# Editing a minibinder against a TIGR03668 family oxidoreductase

The target is a bacterial TIGR03668 family PPOX class F420-dependent oxidoreductase.

Target sequence: MKLTPQAIEHLLDHWPVARLGTLAEDGRPHQIPVVFVRCGEALWTPIDGKPKAGGLLARTRNVRRDPKVSLLLDHYEDDWKRLWWLRVDGSAEVHNPADPEADPEIAPVLAALRHKYPQYRDVPLLSGRPTLIRVQTLDVQSWCAAPEAFAAA

Starting binder sequence: MTDKEKLDELAKIINEKMKTGKYSPNEGQFVAFKMLQIIKESDLPQEEKEEYAAIHEEFIQAITKKQLQ

All structures and outcomes described here are computed predictions, and none has been tested by experiment.

## F to L at position 33

This edit in the binder's second helix is predicted to weaken binding. In the starting design, F33 lies against target residues Q6, A7, H10 and F150; with leucine, the model cannot place the binder confidently. Leucine is still hydrophobic, which suggests that the site needs the breadth of an aromatic ring as well. The starting design remains the running best.

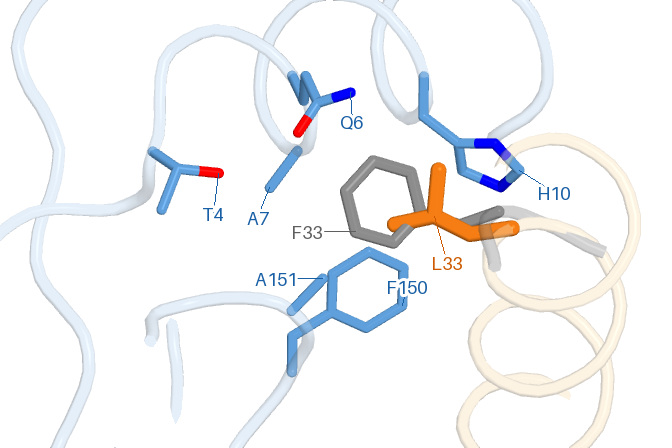
F to L at position 33 near target Q6, A7, H10 and F150, with the old side chain gray, the new one orange and target residues blue. Only one of the repeated predictions is pictured each time, with dashes for its possible hydrogen bonds; only those that persist from model to model count as bonds in the text.

## F to W at position 30, E to T at 57, T to Q at 64

The candidate is predicted to bind far more weakly and is set aside. Beforehand, binder F30 touches target F150, A151 and A152. On the binder's third helix, E57 hydrogen-bonds to target H115, while T64 only grazes the surface. A bulkier ring or a lost hydrogen bond could be responsible, but no reliable complex emerges to distinguish them.

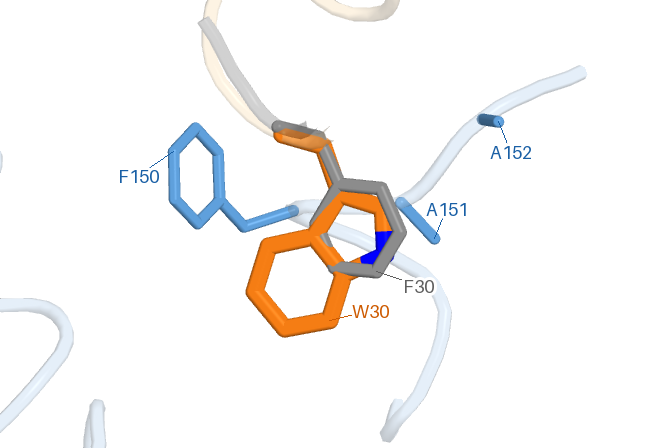
F to W at position 30, overlaid on the earlier pose beside target F150, A151 and A152.

## Q to M at position 29

With methionine at this second-helix position, the binder is predicted to bind more tightly. Q29 hydrogen-bonds to target H10 and the backbone of H14, and rests against H14, W15 and F150. M29 gives up those bonds and nestles among target H10, H14 and W15, while binder H56 gains contact with H14. A flexible nonpolar chain plausibly suits these rings better than an amide, which is costly to strip of water. The edit is kept.

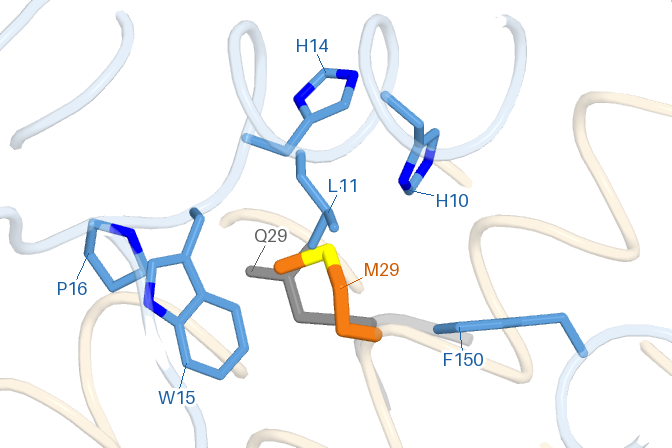
Q to M at position 29 among target H10, H14, W15 and F150.

## F to I at position 30

Isoleucine here is superior by the score and joins the running best. Binder F30 touches target F150 and A151, whereas I30 touches only F150. Elsewhere, binder Q37 now reaches target Q6, and binder K65 reaches target P118. The smaller side chain may let both helices settle more comfortably against the target.

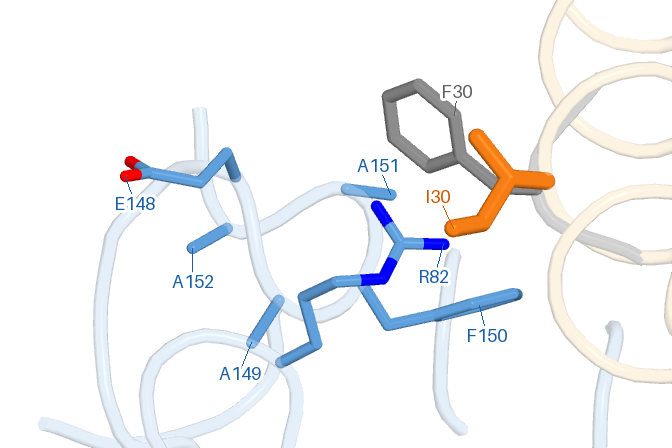
F to I at position 30 beside target A149, F150, A151 and A152.

## N to V at position 26, A to K at 32, K to F at 65

By the model, this candidate is much less likely to bind, and it is dropped. In the running best, N26 on the second helix leans on target H75 and hydrogen-bonds to W84. Binder A32 skims target H10, and binder K65 meets target P118. The candidate's placement is uncertain. Valine's side chain cannot form hydrogen bonds, a possible cause, although the other edits may contribute.

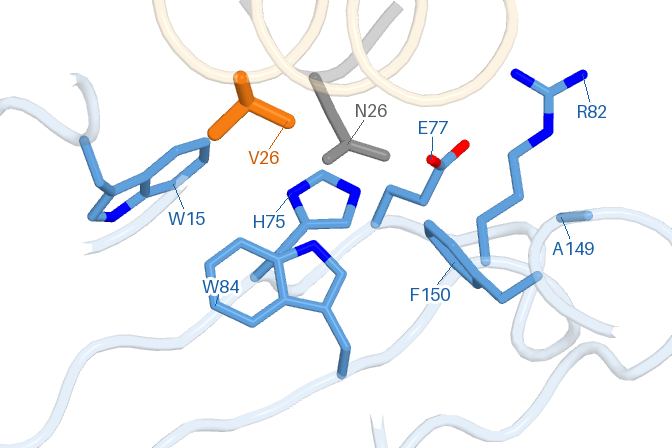
N to V at position 26 near target H75, W84 and A149.

## N to T at position 26, H to Y at 56

The pair is predicted to weaken binding greatly, so neither edit is kept. Both original residues make hydrogen bonds: binder N26 to target W84, and binder H56, on the third helix, to target H10. No dependable arrangement is found once they are replaced. Threonine and tyrosine can also form hydrogen bonds, so reach and geometry probably matter at one or both sites.

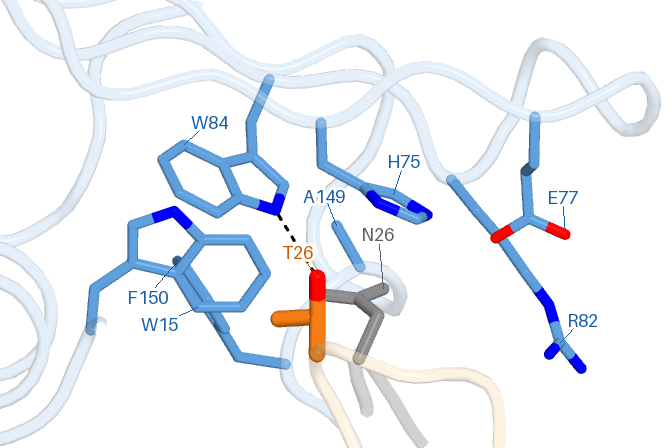
N to T at position 26 near target H75, W84 and A149.

## A to N at position 32, I to Y at 60

This candidate is inferior by the score, and the running best stands. Binder N32 only brushes target H10, as alanine does. On the third helix, Y60 keeps isoleucine's contact with target H14, reaches K116 and hydrogen-bonds to the backbone of D13. However, binder L36 and H56 lose their interactions with target H10, and binder Q37 leaves target Q6. The large ring may win local contacts at the expense of the wider fit.

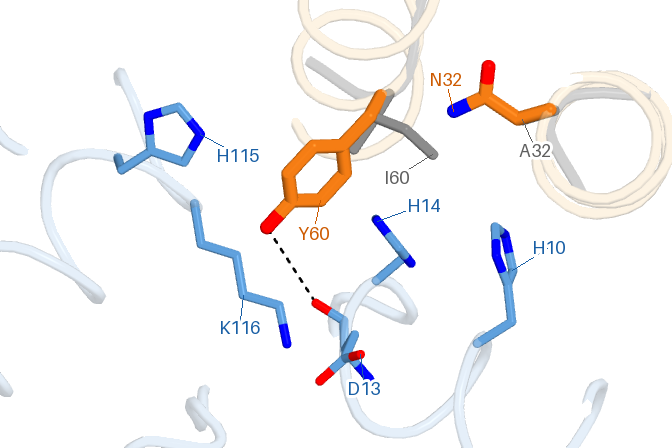
I to Y at position 60 and A to N at 32, with target H10, D13, H14 and K116.

## N to F at position 26, Q to K at 61, Q to L at 67

Together these edits are predicted to weaken binding sharply, and they are discarded. Phenylalanine removes the amide that bonds to target W84. On the third helix, the original Q61 bonds to the backbone of target H115 and touches P118, while binder Q67 lies against target W15 and P16. The new contacts cannot be read with confidence, but suspicion again falls on replacing N26.

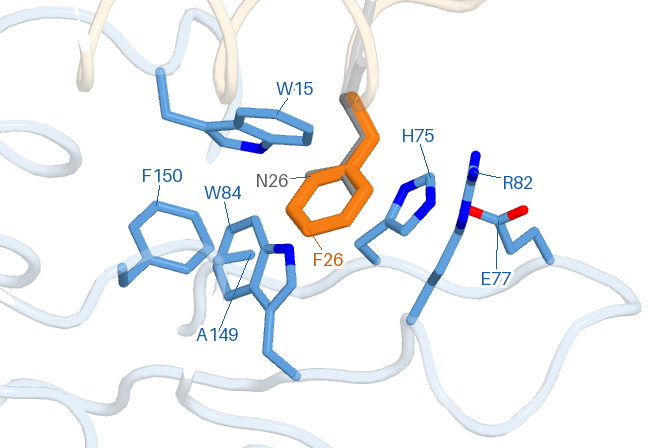
N to F at position 26 near target H75, W84 and F150.

## A to E at position 32, Q to T at 61, K to E at 65

The binder is predicted to bind much more weakly, leaving the running best unchanged. Before the edits, binder A32 scarcely meets target H10, binder Q61 and K65 both touch target P118, and Q61 bonds to the target's H115 backbone. Threonine may be too short for that role, or the added negative charge may be unfavorable. Without a trustworthy pose, the cause stays open.

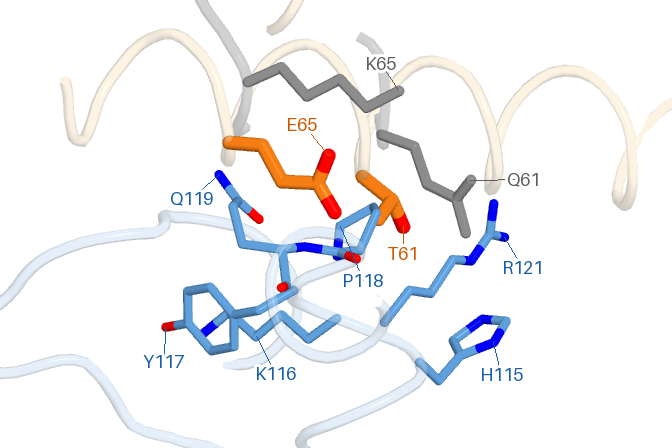
K to E at position 65 and Q to T at 61, overlaid on the earlier pose near target H115, P118 and Q119.

## F to N at position 33, K to T at 65

The result is far inferior by the score and is not retained. Binder N33 still touches target H10 and F150 and forms a hydrogen bond to Q6, but lacks phenylalanine's contacts with A7 and A151. Binder T65 gives up target P118 and only grazes Q119. The new hydrogen bond apparently cannot repay the packing lost across the two sites.

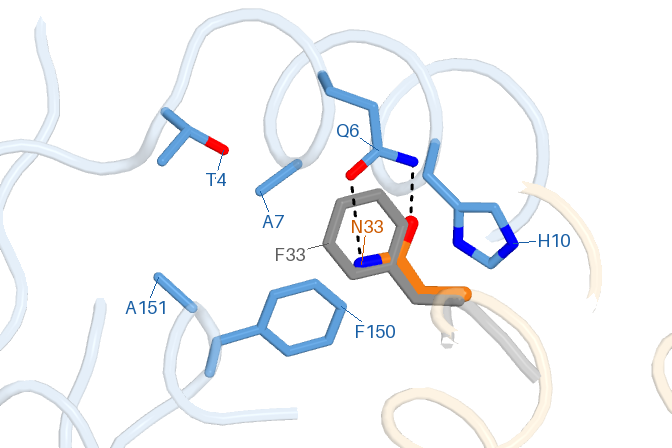
F to N at position 33 beside target Q6, A7, H10 and F150.

## M to V at position 29, A to L at 32, F to N at 33

These second-helix edits make the candidate far less likely to bind, by the model, and none is kept. Binder M29 and F33 together cover a target patch that includes A7, H10, H14, W15 and F150, with binder A32 at its margin. Shortening both large side chains probably strips away much of that cover, though the model offers no convincing complex to inspect.

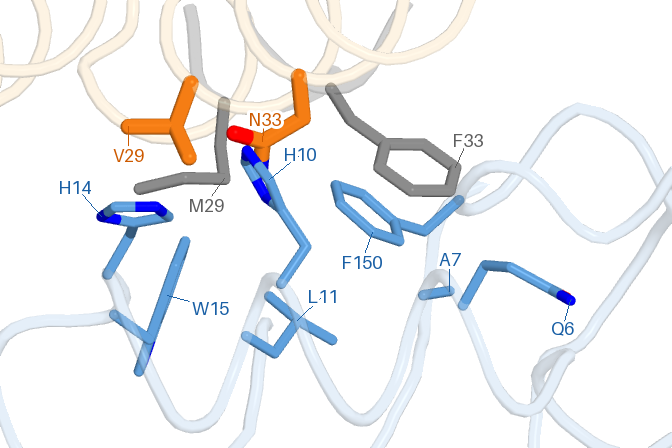
F to N at position 33 and M to V at 29, overlaid on the earlier pose near target H10, H14, W15 and F150.

## M to F at position 35

Predicted binding is essentially unchanged. Neither side chain at this second-helix position makes lasting contact with the target, which may explain the indifference. Binder K65 loses its contact with target P118 at no evident cost. The running best keeps M35.

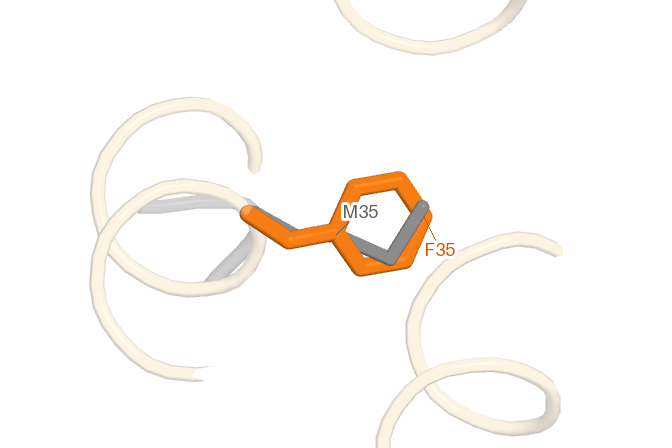
M to F at position 35, with no target residue close enough to draw.

## L to D at position 36, E to D at 57

The candidate is predicted to bind far more tightly and becomes the running best. On the second helix, D36 touches target H10 as leucine does. Binder D57 preserves glutamate's hydrogen bond to target H115, without the accompanying packing. Binder M29 and K65 lose contact with target H10 and P118, respectively. These contacts do not explain so large a gain. Short carboxylates may complement the two target histidines, but neither edit is tested alone.

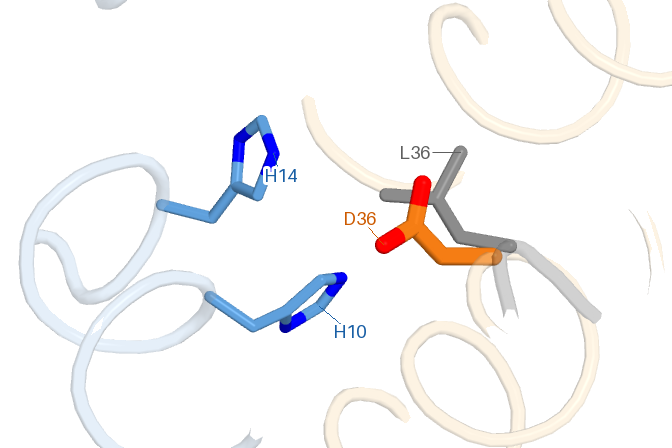
L to D at position 36 beside target H10 and H14.

## I to A at position 60, Q to K at 61, Q to A at 67

These third-helix edits are predicted to strengthen binding, and all are carried forward. Binder A60 still touches target H14. Binder A67 keeps target P16 but releases W15. Binder K61 exchanges a hydrogen bond to the target's H115 backbone for packing against that residue, and stays on P118. The two alanines may allow an easier fit along the helix.

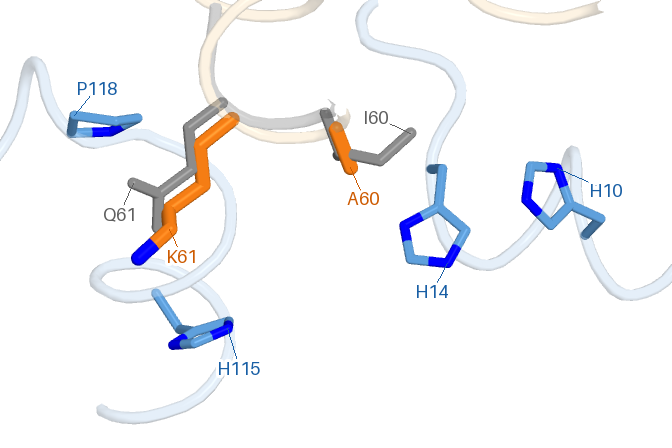
Q to K at position 61 and I to A at 60, with target H14, H115 and P118.

## F to I at position 33, D to L at 36

By the score, this pair is greatly inferior, and the running best holds. It removes the binder ring that spans target Q6, A7, H10 and F150, along with the carboxylate beside H10, and leaves no well-defined pose. Earlier designs dock with L36, so losing F33 is the likelier reason for that, though losing the aspartate may add to the cost.

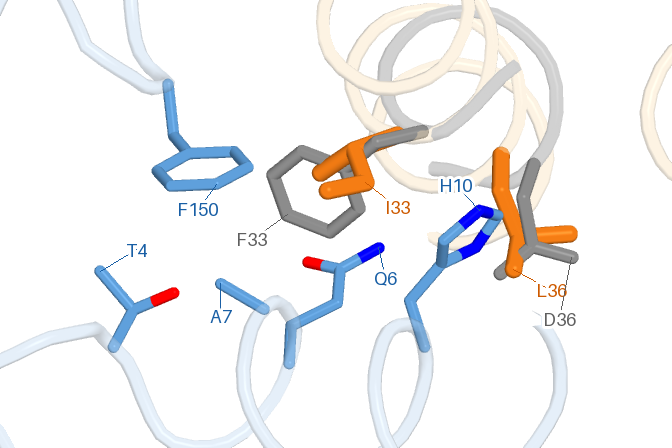
F to I at position 33 and D to L at 36, near target Q6, A7, H10 and F150.

## P to L at position 25

With leucine at this second-helix position, the candidate is about as likely to bind as the running best, by the model. Binder P25 hardly reaches target W15, whereas L25 rests on W15 and P16. Meanwhile, binder N26 loses a hydrogen bond to target H75, so gain and loss may cancel. P25 stays.

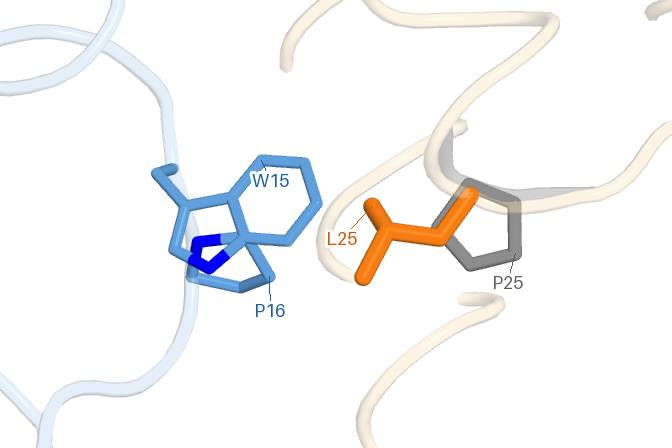
P to L at position 25 beside target W15 and P16.

## T to W at position 64

Tryptophan here is predicted to weaken binding severely and is not adopted. In the running best, T64 sits against target P16 and Y117. W64 keeps both and adds target K116, but binder D57 loses its hydrogen bond to target H115. The bulky indole may push the third helix out of its preferred position.

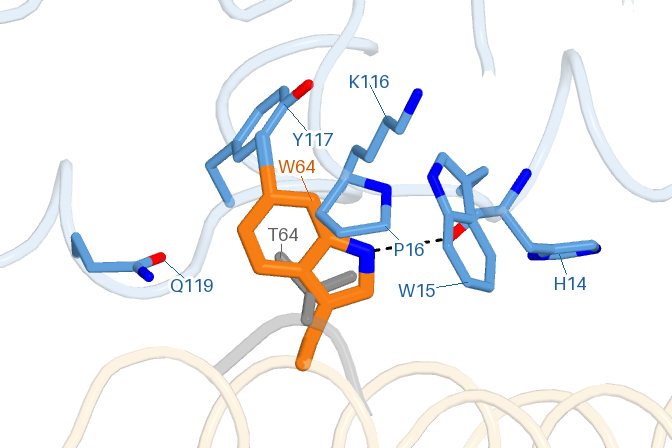
T to W at position 64 among target P16, K116 and Y117.

## K to Q at position 61

Restoring glutamine leaves predicted binding about the same, and K61 is retained. Binder Q61 regains the hydrogen bond to the target's H115 backbone in place of lysine's packing, and both residues touch target P118. This suggests that the earlier gain from editing positions 60, 61 and 67 comes from one or both alanines.

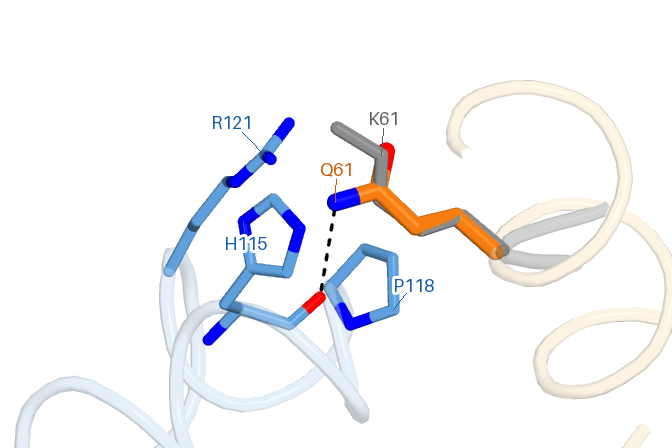
K to Q at position 61 near target H115, P118 and R121.

## The resulting design and what the target favors

The best design overall combines Q to M at position 29, F to I at 30, L to D at 36, E to D at 57, I to A at 60, Q to K at 61 and Q to A at 67. It is predicted to bind far more tightly than the starting design, with a confidently modelled interface.

Final binder sequence: MTDKEKLDELAKIINEKMKTGKYSPNEGMIVAFKMDQIIKESDLPQEEKEEYAAIHDEFAKAITKKALQ

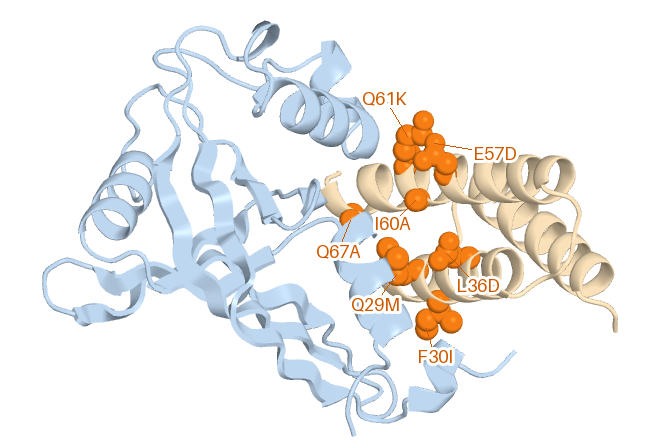
The final complex, with the target pale blue, the binder pale orange and side chains that differ from the start as orange spheres.

On the binder's second helix, the predictions favor an aromatic F33 against target Q6, A7, H10 and F150, and a flexible, nonpolar M29 against target H14 and W15. Isoleucine is preferred to phenylalanine at position 30. Binder N26 supplies a small amide that hydrogen-bonds to target H75 and W84; every candidate replacing it fares much worse, although each also carries other edits.

Around the target's histidines, the predictions favor polar partners: binder D36 by target H10 and binder D57 by target H115, supported as a pair, with binder H56 bonding to target H10. The rest of the third helix appears to suit compact residues at positions 60, 64 and 67, facing target H14, P16 and Y117. Lysine and glutamine serve about equally at 61, and binder L68 provides nonpolar contact with target V17 and Y117.

The predictions argue against giving up the ring at binder position 33, replacing N26, or putting large aromatic residues at 60 or 64. In these models, an added contact is of little use when it disturbs the hydrogen bonds and packing already in place.